# Mutating an antibody Fv against the YcgL domain-containing protein EDC23_2505

The target was the YcgL domain-containing protein EDC23_2505 from Thiohalophilus.

Target sequence: MNAVSCYVYRSRRKPGTYVYLPVENDWSDVPEHIQQILGETEQFLELALTPERQLALCTGADVIAAIQEQGFYLQMPPGDKSVTSL

Starting Fv, numbered sequentially along each chain: VH: QVQLVQSGAEVKKPGASVKVSCKASGYTFTGSLFHWVRQAPGQGLEWMGYIYFRDGETKYHQNFKDRVTMTRDTSISTAYMELSRLRSDDTAVYYCARRLAGLPAGYSKPYWGQGTTVTVSS VL: DIVMSQSPSSLSASVGDRVTITCKSSQSITDNELGFDLLAWYQQKPGKSPKLLIYWAKYRQSGVPDRFSGSGSGTDFTLTISSLQPEDFATYYCQQSSDPPTFGQGTKLEIK

Here is the predicted structure of the unmutated complex.
């Protein structure tokens, strides 16, 4: 059960939208079109995540899996039309 | 890299049930949605439902709600789909498709199993 | 359910041709929070599982050749192959990701 360091940024343009990065201020794995949607961001939080950690809209496991697969995790505001679909 | 390996081909008679397995490798998988999609011979793709691996929550398409059960076993990283009261028109290739939950669909890449052929014949 | 209508149902083309396939949804599939259209394009070869080509109507998945592009918005969407290659023989499906997800009936592309 190893903790994974995460750096959380919030979008000023899109309230309730957050990005979790494994390396502080390293946006190289975030697609340009995602960065454009987010606009200006600010560092909101630094976390050490375990898979069991309960977050407001997800778990530490969700974040860790996304970072391993895609290099970041994008958290959408509450609203679930697409988050459980295929 | 996520890989999904499905159980082997099945031949069933009308009225029987089939249970297809889908084993994931390589990752912490509890934050995963496992979708099931079937494809009858010469036909397109038909979504059947999903199971959320963390809590076992399911959602089934109305066409299958009365006959499908989706389960999972987290200890062996395996999702299951069981279809009961089989008919000849249930003959199809059954796919599992896994993507990360909590991300917008399309953004998280779905990984597909190789498919399981189920043949229902008298 | 949102109905996805593809056209044509099949077509034949030569290597090097520019090919377009269209997909119409019965209602808007735009995500209100992101402003993206929740439309994917898949390629499927005989005996193989579907392969994602395009997500959110216009973005190529990693590893997909740049001759594949997607366009459209709202209810009208297009997949374009700018210079058809022999390996592009396949059936193509559009898929929307609202609730529940649905697929178009497919477009079979044959190469002369």
């Amino acid at each position: 059960m190893n903790a994974v360091s995460c750096y959380v940024y919030r979008s000023r343009r899109k309230p309730g939208t957050y990005v979790y990065l494994p390396v502080e201020n390293d946006w190289s794995d975030v697609p340009e079109h995602i960065q454009q949607i987010l606009g200006e961001t600010e560092q909101f939080l630094e976390l050490a995540l375990t898979p069991e950690r309960q977050l407001a809209l997800c778990t530490g496991a969700d974040v860790i899996a996304a970072i391993q697969e895609q290099g970041f995790y994008l958290q959408m505001p509450p609203g679930d039309k697409s988050v459980t679909s295929l | 890299q996520v890989q999904l390996v499905q159980s082997g081909a099945e031949v069933k008679k009308p009225g029987a049930s089939v249970k297809v397995s889908c084993k994931a490798s390589g990752y912490t998988f509890t934050g995963s949605l496992f979708h099931w999609v079937r494809q009858a011979p010469g036909q397109g793709l038909e979504w059947m439902g999903y199971i959320y691996f963390r809590d076992g929550e399911t959602k089934y398409h109305q066409n299958f709600k009365d006959r499908v059960t989706m389960t999972r076993d987290t200890s062996i990283s395996t999702a299951y789909m069981e279809l009961s009261r089989l008919r000849s028109d249930d003959t199809a290739v059954y796919y599992c498709a896994r993507r990360l939950a909590g991300l917008p669909a399309g953004y998280s890449k779905p990984y597909w199993g190789q498919g399981t052929t189920v043949t229902v014949s008298s | 359910d949102i109905v996805m209508s593809q056209s044509p149902s099949s077509l034949s083309a030569s290597v090097g041709d520019r090919v377009t396939i269209t997909c119409k949804s019965s209602q808007s599939i735009t995500d209100n929070e992101l402003g993206f259209d929740l439309l994917a394009w898949y390629q499927q070869k005989p005996g193989k599982s579907p392969k994602l080509l395009i997500y959110w109507a216009k973005y190529r998945q990693s590893g997909v050749p740049d001759r594949f592009s997607g366009s459209g918005s709202g209810t009208d969407f297009t997949l374009t192959i700018s210079s058809l290659q022999p390996e592009d023989f396949a059936t193509y499906y559009c898929q929307q990701s609202s609730d529940p997800p649905t697929f178009g009936q497919g477009t079979k592309l044959e190469i002369k």

All structures were computed, and every change in binding was a prediction rather than a measurement.

## VH R99->H and VL Y59->G

The mutant combining VH R99->H and VL Y59->G underperformed the starting baseline in silico. R99, in CDR-H3, had hydrogen-bonded to the backbone of target S82, V83 and S85, while Y59, in CDR-L2, had rested against target H33. No reliable pose emerged, but the shorter side chains may have fallen short of these partners.

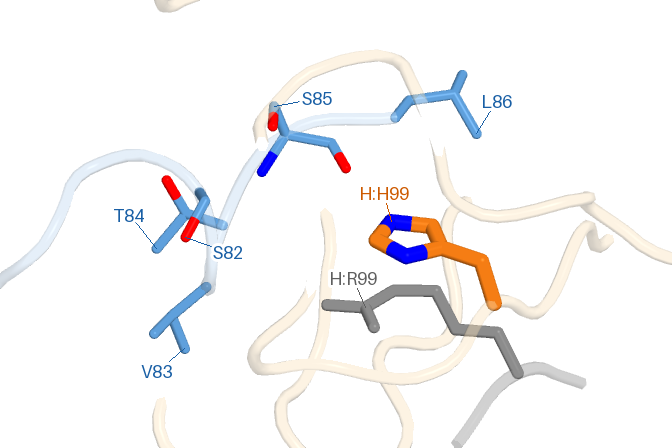
VH R99->H near target S82 to L86, with the old side chain gray, the new one orange and target residues blue. Here and below, any dashes link polar atoms that lie close in one sampled model; the discussion ignores those that don't recur across predictions.

## VH L103->F and VL E33->Y

VH L103->F with VL E33->Y was predicted to be beneficial and became the baseline. In CDR-H3, leucine had touched only target L74, whereas phenylalanine also reached A66, Q70, F72 and Y73. In CDR-L1, Y33 kept the backbone hydrogen bond to target K14, packed against K14 and P77, and added hydrogen bonds to T17 and the backbone of K14 and P15. Both rings plausibly covered previously unused surface.

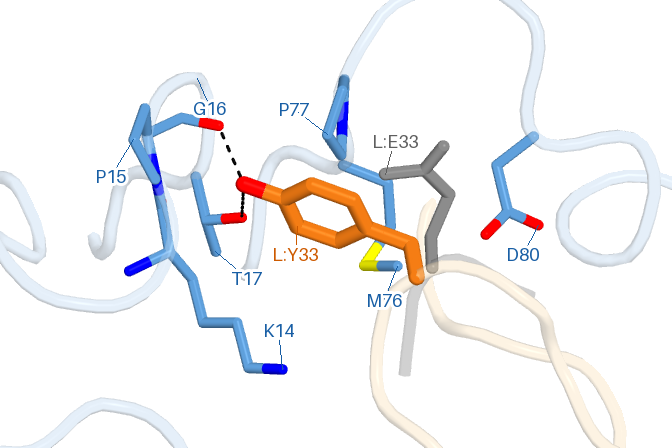
VL E33->Y among target K14, P15, T17 and P77.

## VL Y55->I and VL D99->S

Together, VL Y55->I and D99->S were inferior by the score. Framework Y55 had both packed against and hydrogen-bonded to target H33, and isoleucine, lacking ring and hydroxyl, made no stable contact. D99, in CDR-L3, had only grazed target K81, so losing that contact probably mattered less.

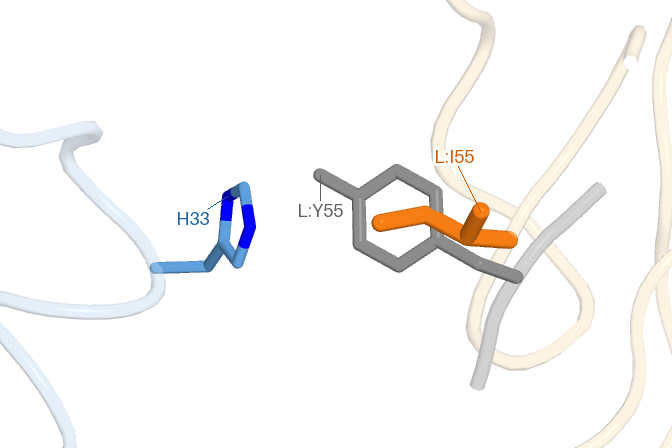
VL Y55->I beside target H33.

## VH S108->G and VL T30->G

VH S108->G plus VL T30->G outperformed the baseline in silico, and both were kept. VH position 108 still only brushed target Q70, and VL position 30 had no lasting contact before or after. VH R99 gained packing on target L86 but lost its hydrogen bonds to S82 and V83. The contacts did not explain the gain, though glycine may have eased the loops' conformations.

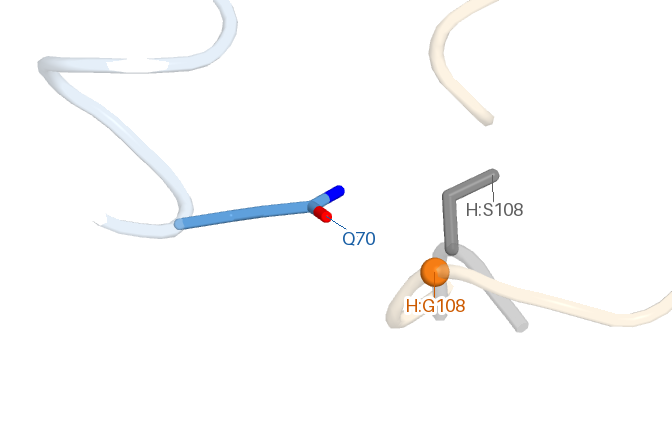
VH S108->G beside target Q70.

## VH F29->K and VH G31->K

Introducing VH F29->K and G31->K into CDR-H1 was predicted to be deleterious. K31 reached target D62 and hydrogen-bonded to the backbone of L57, but VH positions 29 and 100 both lost their packing on target A65. The new contacts apparently did not repay the uncovering of that nonpolar spot.

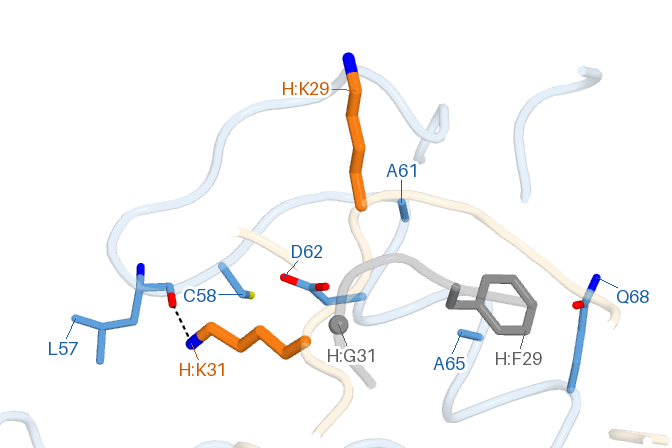
VH G31->K and F29->K near target L57, D62 and A65.

## VH Y27->F and VH L100->D

The mutant carrying VH Y27->F and L100->D was far inferior by the score. Y27 had made no consistent contact, whereas L100 had lain against target A65, A66 and E69. The pose was uncertain, but a carboxylate would be expected to fit poorly beside alanine methyl groups and a glutamate of like charge.

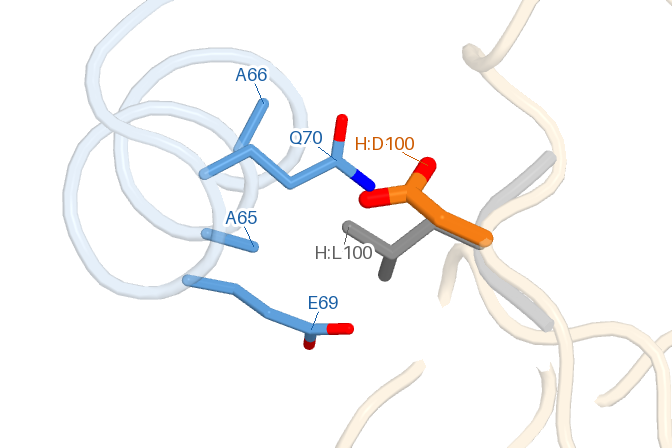
VH L100->D, laid onto the earlier design's pose, near target A65, A66, E69 and Q70.

## VH G102->I and VL P101->A

VH G102->I with VL P101->A was superior by the score and was carried forward. Where glycine had skimmed target Y73, L74 and M76, I102 packed against the helical residues A66 and Q70. Neighbouring VH F103 gave up packing there, instead touching target M76 and bonding to Q70 through its own backbone. In CDR-L3, A101 gained contact with target L86. Either mutation could have improved the fit.

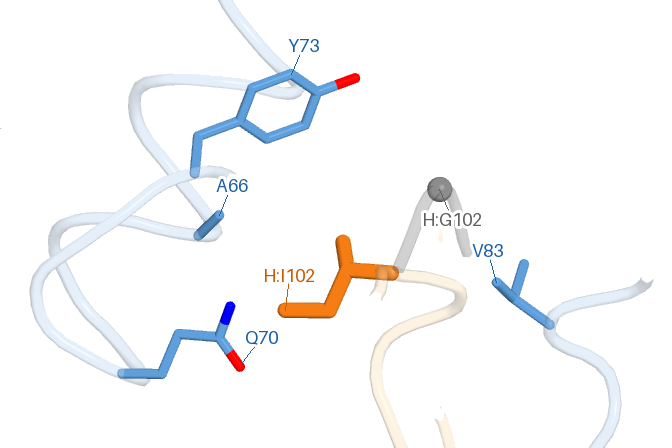
VH G102->I among target A66, Q70, Y73 and V83.

## VH R98->P and VH R99->E

VH R98->P and R99->E were together predicted to be strongly deleterious. R98 had formed a salt bridge with target E69, and R99 had packed against L86. The mutant could not be placed with confidence. Removing both positive charges, adding a negative one and constraining the base of CDR-H3 could all have contributed.

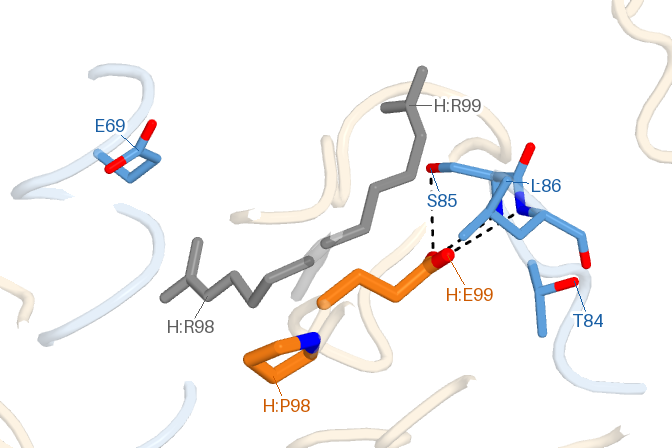
VH R99->E and R98->P near target E69, T84, S85 and L86.

## VH F29->M and VH R99->M

In silico, VH F29->M with R99->M underperformed. F29 had covered target A61, D62 and A65, contacts that the flexible methionine did not hold. M99 packed against target T84 instead of L86. The pose also shifted, and VH I102 and F103 lost their contacts with target Q70, suggesting effects beyond the mutated sites.

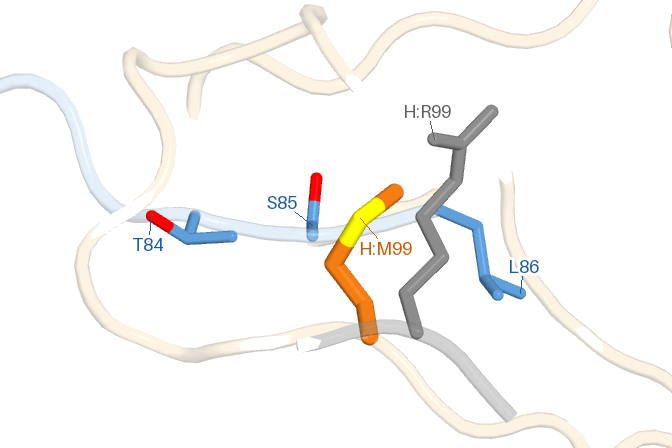
VH R99->M beside target T84, S85 and L86.

## VL F36->Y and VL Y59->L

VL F36->Y plus Y59->L underperformed by a wide margin in silico. Y36 kept packing on target H33 and I37 and hydrogen-bonded to the H33 backbone, but lost I34. VL L59 still touched target H33. These modest local changes hardly explained the size of the drop, which may have reflected CDR-H3 losing contacts with target Q70 and L74.

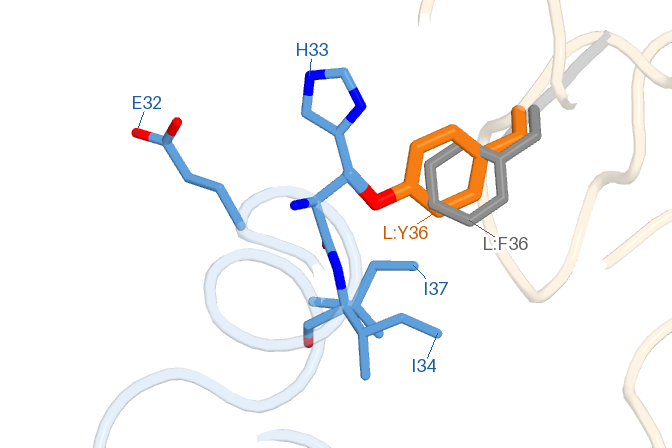
VL F36->Y near target H33, I34 and I37.

## VH I102->T and VH P104->V

By the score, VH I102->T with P104->V was far inferior. The smaller, polar threonine gave up target A66 and Q70. Proline had nestled among target I34, F72 and L74, of which valine kept only L74. VH F103, between them, also lost contacts, suggesting that the three residues worked as a unit.

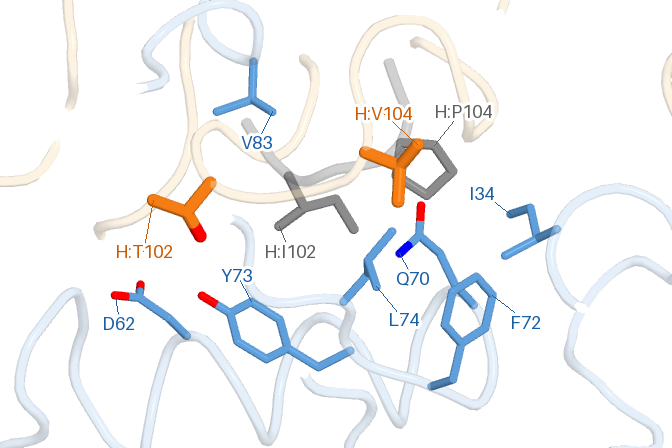
VH P104->V and I102->T near target I34, Q70, F72 and L74.

## VH A101->N and VH Y107->F

VH A101->N combined with Y107->F was predicted to be deleterious. Alanine had packed against target V83, which the polar asparagine scarcely reached. F107 retained target Q70 and F72 but exchanged P31 for I34. VH I102 also came away from target A66 and Q70, a possible cost of either mutation.

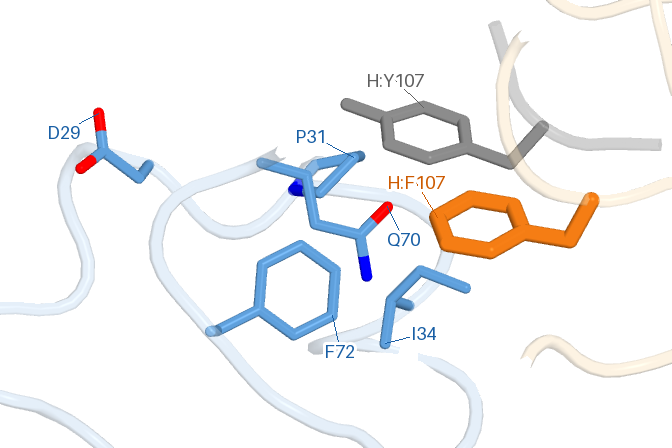
VH Y107->F among target P31, I34, Q70 and F72.

## VH L33->S and VH P104->V

The mutant with VH L33->S and P104->V was inferior by the score. In CDR-H1, serine traded packing on target T84 for a hydrogen bond to the V83 backbone. V104 touched target L74 and M76 but again missed I34 and F72, hinting that proline's compact ring suited that site better.

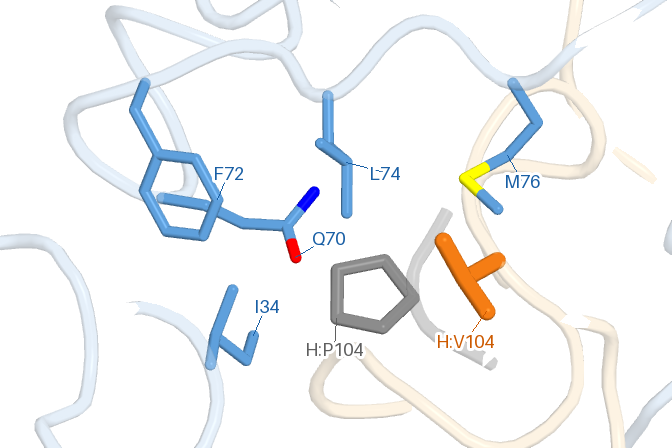
VH P104->V near target I34, F72, L74 and M76.

## VH I102->L and VH G106->R

VH I102->L with G106->R was predicted to be highly deleterious. Leucine kept target A66 but lost Q70. Where glycine had grazed target S85, arginine packed against V83 and hydrogen-bonded to the S82 backbone. VH F103 nevertheless lost target Q70 and L74, so altered branching or added bulk may have unseated the loop.

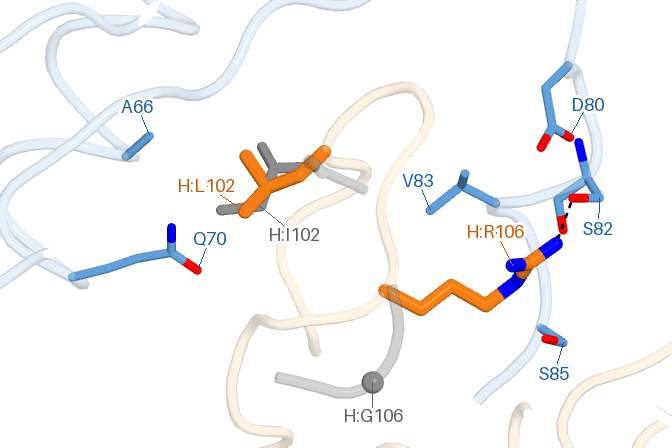
VH I102->L and G106->R near target A66, Q70, S82 and V83.

## VH F29->P and VH R98->Y

Pairing VH F29->P with R98->Y gave a mutant that greatly underperformed in silico. Proline retained only a glancing contact with target D62, and tyrosine could not replace the salt bridge to E69. The pose moved, and VH R54 lost its bridge to target D62, probably leaving that helix poorly anchored.

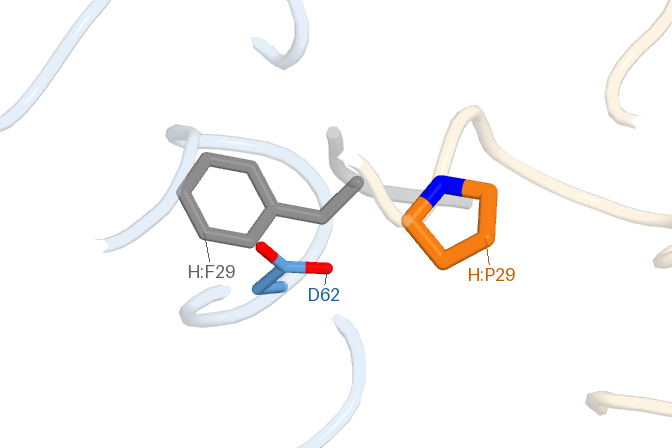
VH F29->P near target D62, with the old binder laid onto the new pose.

## VH Y50->F and VH P104->Y

VH Y50->F with P104->Y was inferior to the baseline by the score. In CDR-H2, F50 preserved the packing on target T84. Y104, like valine, reached target L74 and M76 but not I34 or F72, and VH I102 left target A66 and Q70. Losing proline therefore seemed the likelier cause.

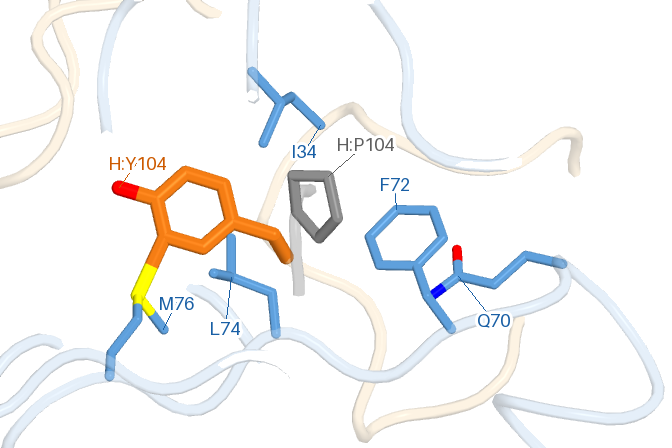
VH P104->Y among target I34, F72, L74 and M76.

## The design with VH G102->I, L103->F, S108->G and VL T30->G, E33->Y, P101->A

The best design carried these six mutations and was far superior to the start by the score. Its interface was modelled with moderate confidence.

Final sequence: VH: QVQLVQSGAEVKKPGASVKVSCKASGYTFTGSLFHWVRQAPGQGLEWMGYIYFRDGETKYHQNFKDRVTMTRDTSISTAYMELSRLRSDDTAVYYCARRLAIFPAGYGKPYWGQGTTVTVSS VL: DIVMSQSPSSLSASVGDRVTITCKSSQSIGDNYLGFDLLAWYQQKPGKSPKLLIYWAKYRQSGVPDRFSGSGSGTDFTLTISSLQPEDFATYYCQQSSDPATFGQGTKLEIK

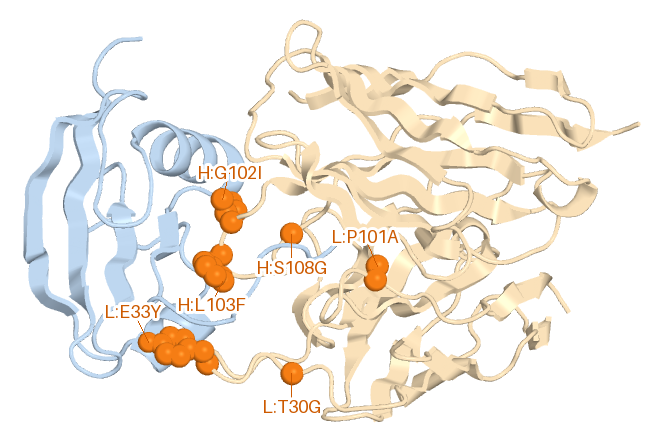
The whole final complex, with the target pale blue, the binder pale orange and side chains that differ from the start as orange spheres.

## What the predictions favored

Mutations were always paired, so preferences at single positions remained inferences. The predictions favored a hydrophobic, precisely shaped CDR-H3: VH L100 against target A65 and E69, VH I102 against A66 and Q70, aromatic VH F103 against L74 and M76, and VH P104 among I34, F72 and L74. The target's acidic helix was matched by positive VH R54 and R98, bridging to D62 and E69, with the ring of VH F29 alongside.

On VL, they favored aromatics: Y33 by target K14, T17 and P77, and F36, W56 and Y59 around target H33. Small VL A101 and long VH R99 helped enclose the target's terminal L86.

The predictions argued against placing charge at VH 29 or 100, replacing VH R98, R99 or P104, and trading packing for an extra hydrogen bond. Even conservative mutations fared poorly in pairs that pulled VH I102 away from target Q70.